User: The target is an ABM domain-containing protein.

Target sequence: MTATNASSGPGFAVLYRWRLHSGSESAFIEAWSKVSGLLRSERGSLGSRLHRGADGLWYSYAQWPSAEARDVAFALGSVDPVASAQMAKAVSERFPEIVLDPVADFMLPMGADGS

Starting minibinder: MPAGLTPAQEREFTKLYKAVLTVLRLAEEGEYLVRIALSLFRHQVEFFEEIGLEELAEEARRAIREIESGNVTPEEFVEIVRRVAEAVEEALRQ

Here is the predicted structure of the unmutated complex.
Amino acid sequence: MTATNASSGPGFAVLYRWRLHSGSESAFIEAWSKVSGLLRSERGSLGSRLHRGADGLWYSYAQWPSAEARDVAFALGSVDPVASAQMAKAVSERFPEIVLDPVADFMLPMGADGS
Amino acid sequence: MPAGLTPAQEREFTKLYKAVLTVLRLAEEGEYLVRIALSLFRHQVEFFEEIGLEELAEEARRAIREIESGNVTPEEFVEIVRRVAEAVEEALRQ
Repeated sequence: MTATNASSGPGFAVLYRWRLHSGSESAFIEAWSKVSGLLRSERGSLGSRLHRGADGLWYSYAQWPSAEARDVAFALGSVDPVASAQMAKAVSERFPEIVLDPVADFMLPMGADGS
Repeated sequence: MPAGLTPAQEREFTKLYKAVLTVLRLAEEGEYLVRIALSLFRHQVEFFEEIGLEELAEEARRAIREIESGNVTPEEFVEIVRRVAEAVEEALRQ
């Protein structure tokens, strides 16, 4: 058996929001990618995408099987404390997360090799 | 609560107990978070060894071995998680 979560799909989505220190963008992207990849491979994340907003903020859209699955994943601590610290060093301001309830989905699958 | 824990260790013990209860409840509801469960059990092994609760560490190790055997049914997964949860709960009630 594997943790497929097919019965609920991406039942929980969240938008994380940051302002970065000027010049820290490449370091943030690198550290975020490391953490996000490990969340997907080790902690049951259904994936995420990082965006630079036209308003100057940075946004990460993330999907989890449920809010409780995410809570368990984060209760275990950072997947990579060094990368997490590098992310934090790049951030000048972190905004409250925005919880999203998926109600319809017409997106094409990302990462066809992730089947 | 096992005797001799610092307040930080008591908080960690409680956090890990609540986490395994959540995994169990979701599994009973049909949400089988196998990868999360394995990460939780590995964290339990580290923590329980650190604070000297070897019997709990062994229960978590056993759960990991059973799941990694690769042929665990949904019902067996629920039973494995329940067994770990019950062992932690028993220690908590001491």

Expert: Every structure and every change in binding described here is computed by a model, not measured.

User: The first step is E31F, in a loop of the binder. How does it fare?

Expert: E31F comes out behind in the prediction, so the starting design remains the reference, the best design so far. E31 only grazes target P65, S66 and A69, and with phenylalanine the binder has no reliable placement. A bulky, nonpolar ring may fit poorly at this edge of the site.

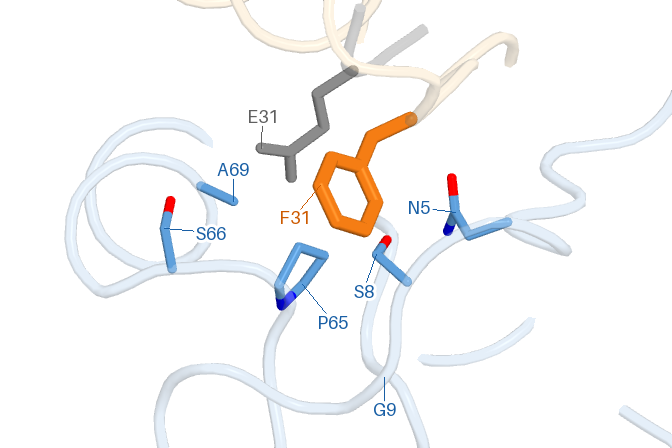
E31F near target P65, S66 and A69, with the old side chain gray, the new one orange and target residues blue. In every panel, a dashed line is a polar contact in that particular model; the text counts only contacts that most of the models share.

User: What about K15W, in the binder's first helix?

Expert: It also comes out behind. K15 rests against target A75 and hydrogen-bonds to its backbone, whereas the tryptophan variant has no convincing bound arrangement. The rigid indole is perhaps harder to accommodate than a slender, flexible lysine.

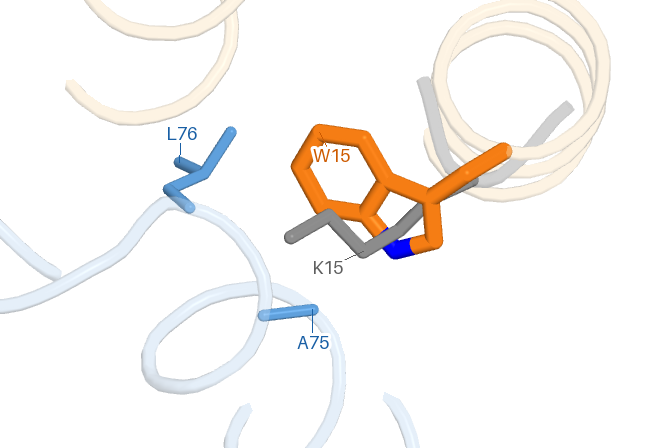
K15W, shown with target A75 and L76.

User: Back in the loop, what does E31R do?

Expert: The prediction puts E31R behind the reference. Glutamate's light touch on target P65, S66 and A69 gives way to an uncertain complex. Arginine both reverses the charge and lengthens the side chain, and since phenylalanine also falls behind, size may be the shared problem.

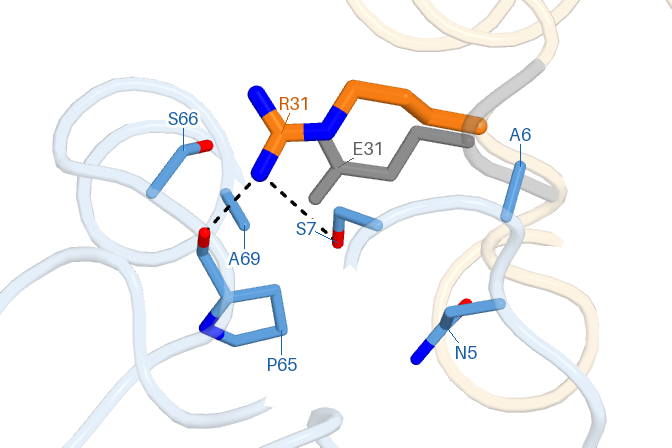
E31R beside target N5, P65, S66 and A69.

User: How does L40I, in the second helix, compare?

Expert: It comes out level, and L40 stays. Leucine lies against target L76. Isoleucine keeps that contact and reaches target V72, while binder I36 picks up L76 as well. Either hydrophobic shape seems to serve, and the added contacts bring no predicted advantage.

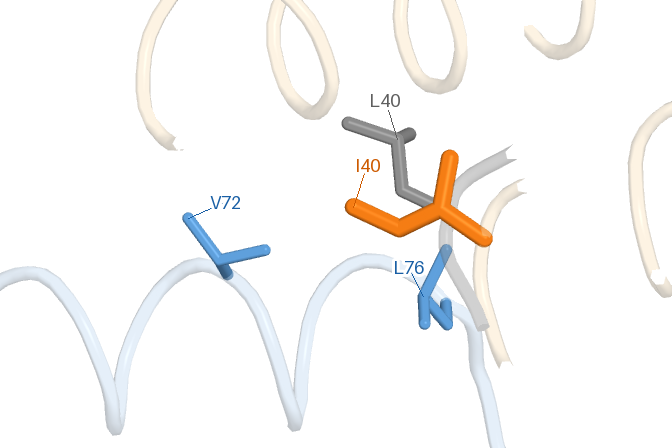
L40I with target V72 and L76.

User: And T22N, in the first helix?

Expert: This replacement comes out behind in the prediction. T22 sits against target V72, but with asparagine the binder's position is in doubt. Threonine offers the valine a methyl group, and a polar amide is probably a poor substitute for that small nonpolar surface.

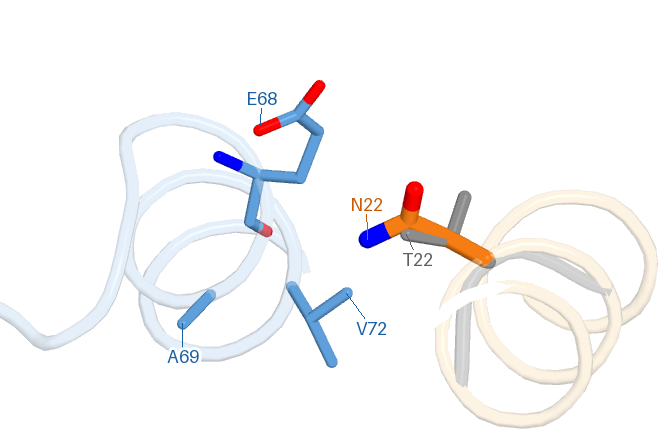
T22N laid onto the earlier design's pose, near target E68, A69 and V72.

User: What happens with Y32F in the loop?

Expert: Y32F comes out even with the reference and is not kept. Tyrosine skims target A3 and T4, while phenylalanine makes no lasting contact. Elsewhere, binder H43 gains a hydrogen bond to the backbone of target L76. The tyrosine hydroxyl appears to matter little.

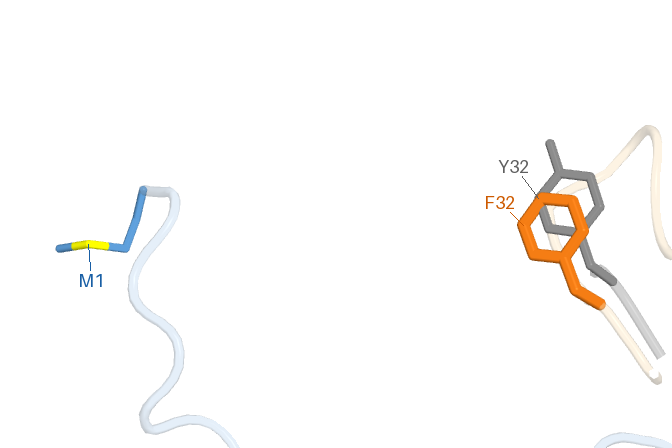
Y32F, drawn with target M1.

User: What if loop residue E31 becomes alanine, E31A?

Expert: The two designs come out level, so the reference is unchanged. Alanine gives up the faint contacts with target P65, S66 and A69 at no evident cost. This suggests that the setbacks with phenylalanine and arginine stem from what they add, more than from the loss of glutamate.

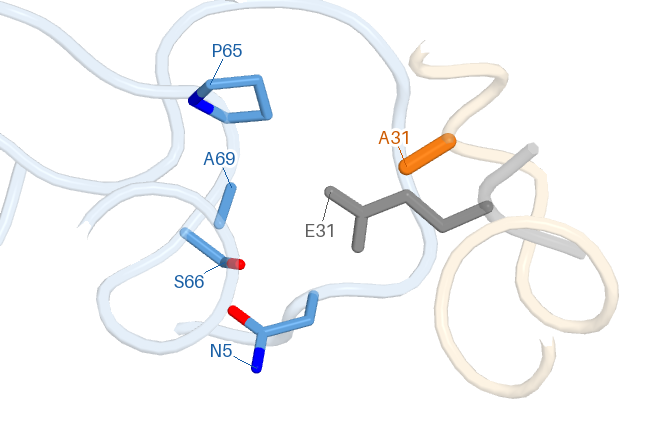
E31A alongside target N5, P65, S66 and A69.

User: How does R25Y, in the first helix, turn out?

Expert: It comes out behind the reference. R25 lies just within reach of target E68, and the tyrosine variant cannot be placed with confidence. Removing a positive charge near that acidic residue is a plausible cause, though the ring's shape could also contribute.

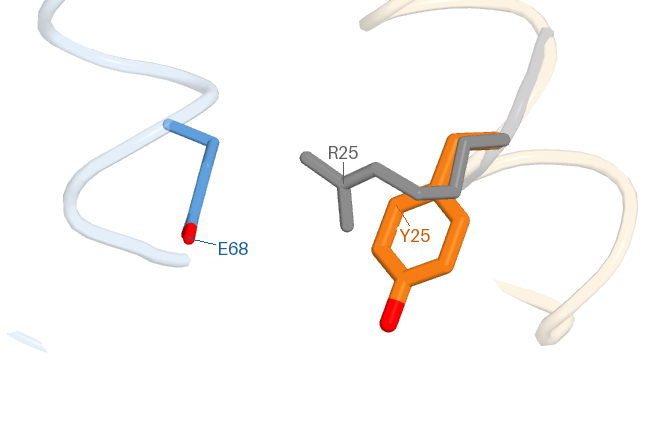
R25Y and target E68.

User: What does the loop replacement L33S give?

Expert: In the prediction, L33S comes out behind. Leucine leans on target P65 and A69, and serine leaves the complex poorly defined. Such a short side chain may be unable to reach that surface.

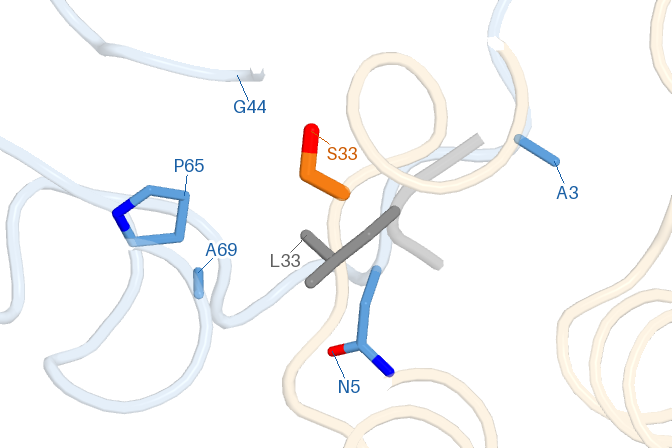
L33S near target N5, G44, P65 and A69.

User: And L33N at the same position?

Expert: L33N comes out far ahead in the prediction and becomes the reference. Where leucine presses on target P65 and A69, asparagine only brushes them and target N5. Meanwhile binder V34 gains contact with target T4, and binder H43 hydrogen-bonds to the backbone of target L76.

These contacts do not fully explain so large a gain, especially as the same H43 bond appears with Y32F to no benefit. Polarity alone is unlikely to be the reason, given serine's result. Asparagine may favor a loop shape that seats the binder better.

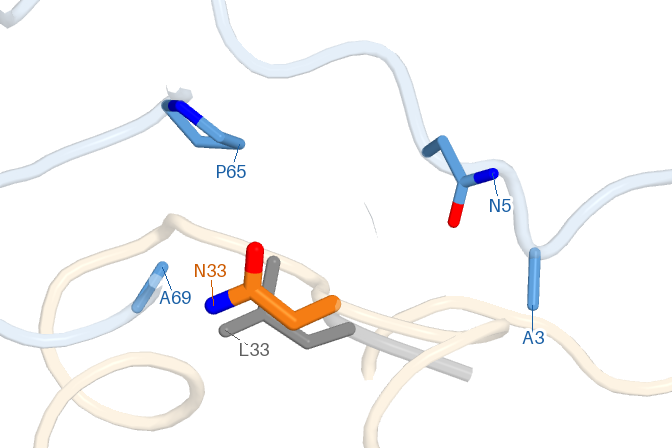
L33N with target A3, N5, P65 and A69.

User: With N33 in place, what does I36L do in the second helix?

Expert: It comes out ahead, making L33N/I36L the reference. Isoleucine contacts target R43, A69 and V72, and leucine keeps these while extending to A73. Binder L26 also meets target A69, although binder V23 loses target V72 and binder V34 loses target T4. Leucine is the same size as isoleucine but branches farther from the backbone, which may suit both the helix and this largely nonpolar patch.

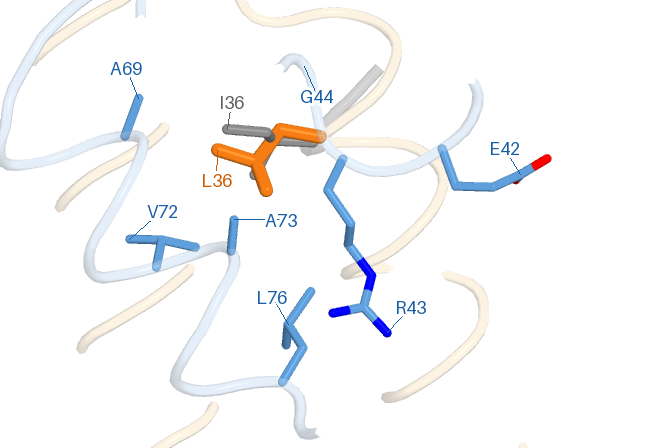
I36L among target R43, A69, V72 and A73.

User: What follows from L36K at that spot?

Expert: L36K comes out far behind in the prediction, and leucine is retained. In place of leucine's fit against target R43, A69, V72 and A73, there is no dependable bound structure. Lysine would probably bury a charge among nonpolar side chains, close to the already positive R43.

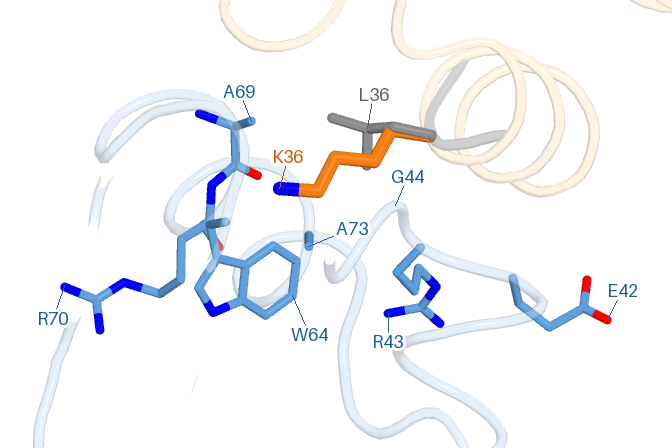
L36K laid onto the earlier design's pose, with target R43, W64, A69, R70 and A73.

User: How about R35Q, also in the second helix?

Expert: The prediction has it level, so R35 remains. Arginine hydrogen-bonds to the backbone of target R40, whereas glutamine rests against target E42. The new contact may offset the lost one, or neither may count for much.

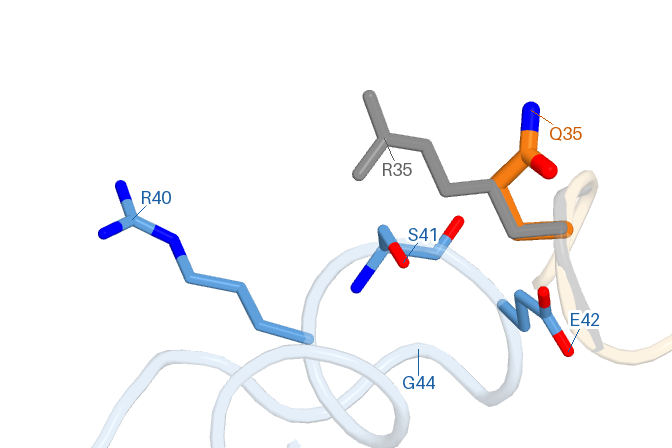
R35Q beside target R40, S41, E42 and G44.

User: Does A19L, in the first helix, change anything?

Expert: A19L comes out about even and is not carried forward. Alanine touches target V72, and leucine spreads across V72, A75 and L76. However, binder K15 stops lying against A75, so the larger side chain may mostly redistribute contact over the same surface.

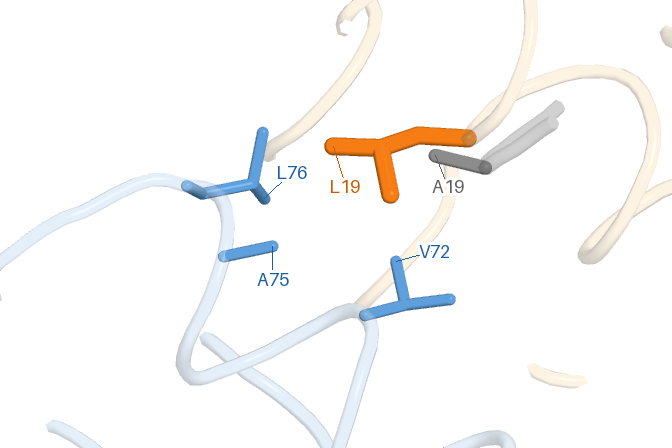
A19L with target V72, A75 and L76.

User: And K15V, a turn earlier in that helix?

Expert: This step comes out level too, leaving K15 in place. Valine stays against target A75 but cannot make lysine's hydrogen bond to the backbone. That bond therefore looks dispensable, which fits the idea that tryptophan's trouble in the starting design is bulk.

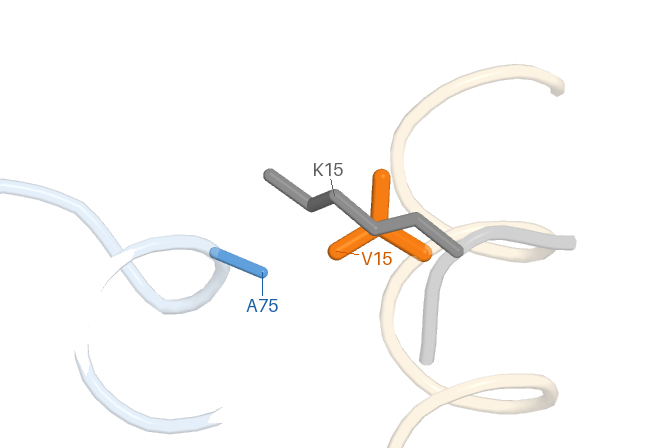
K15V next to target A75.

User: What is the result of A57V, in the third helix?

Expert: It comes out on a par with the reference, which keeps A57. Neither alanine nor valine makes steady contact with the target, so the extra bulk presumably leaves the interface alone.

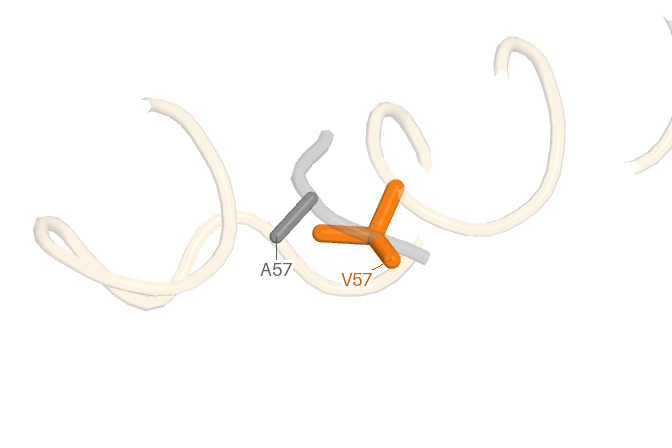
A57V, with no target residue close enough to be drawn.

User: How does S39H fare in the second helix?

Expert: S39H comes out behind in the prediction, so serine stays. S39 hydrogen-bonds to the backbone of target E42. Histidine instead bonds to target R43 and lies against R43 and L76, while binder H43 loses its packing against L76. The ring makes contacts of its own, but apparently displaces a more favorable arrangement.

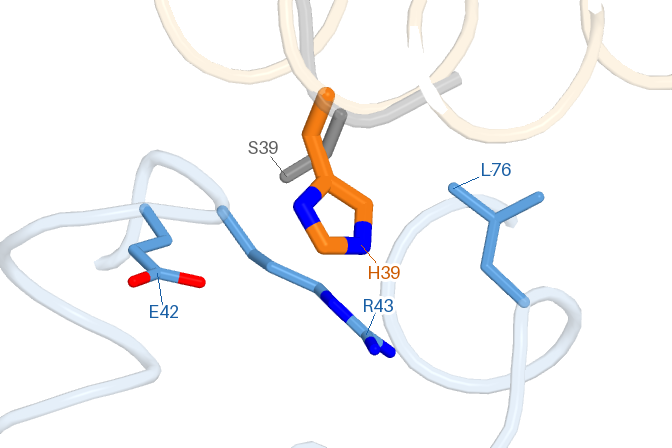
S39H among target E42, R43 and L76.

User: What about F13Y, in the first helix?

Expert: It comes out level and is not adopted. Neither ring engages the target consistently, so the added hydroxyl seems to have no bearing on the interface.

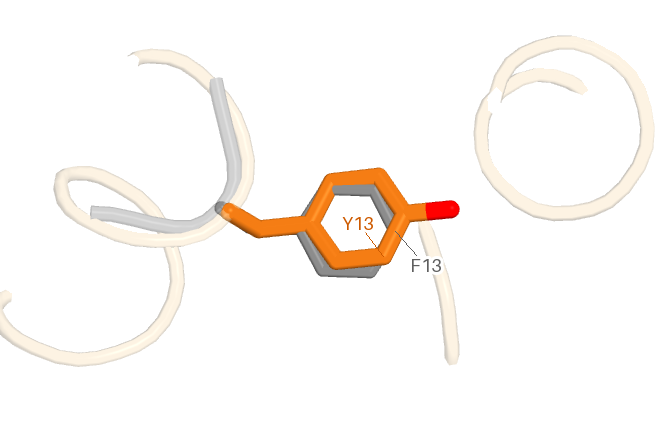
F13Y, with no target residue near enough to show.

User: Which design ranks highest overall?

Expert: L33N/I36L does, coming out far ahead of the start in the prediction, with a confidently modelled interface.

Final sequence: MPAGLTPAQEREFTKLYKAVLTVLRLAEEGEYNVRLALSLFRHQVEFFEEIGLEELAEEARRAIREIESGNVTPEEFVEIVRRVAEAVEEALRQ

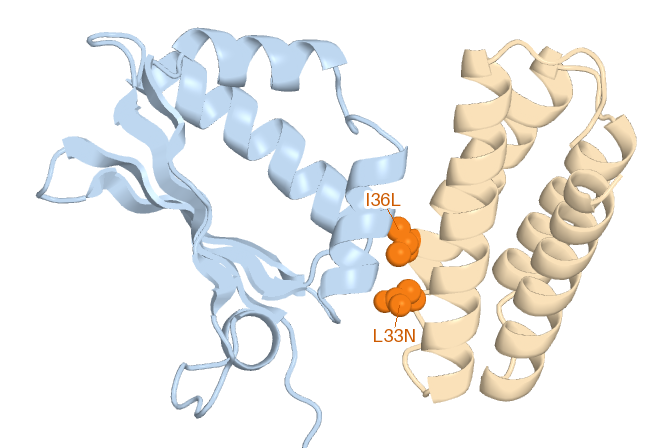
The whole final complex, with the target pale blue, the binder pale orange and the L33N/I36L side chains as orange spheres.

User: What does this target want from a binder?

Expert: The predictions favor nonpolar cover for the target's helical surface at A69, V72, A73, A75 and L76. Binder position 36 is central, with leucine preferred to isoleucine against target R43, A69, V72 and A73. Around it, binder A19 and T22 meet target V72, binder L26 meets target E68 and A69, and binder L40 and H43 meet target L76. In the binder's loop, asparagine is strongly favored at 33, although it makes little direct contact.

Polar contacts border this patch. A small serine at binder position 39 suits the backbone of target E42, and arginine at 25 forms a salt bridge with target E68 in the final model. Binder K15 and R35 bond to the backbones of target A75 and R40, yet valine and glutamine, respectively, do about as well. Binder E31 ends up against target P65 with a hydrogen bond to S66, though alanine is tolerated there in the starting design.

Above all, the predictions argue against lysine at binder position 36. They also disfavor tryptophan at 15, asparagine at 22, tyrosine at 25, phenylalanine or arginine at 31, serine at 33 and histidine at 39. They favor a well-fitted nonpolar center, with polar neighbors that reach the target without adding bulky rings.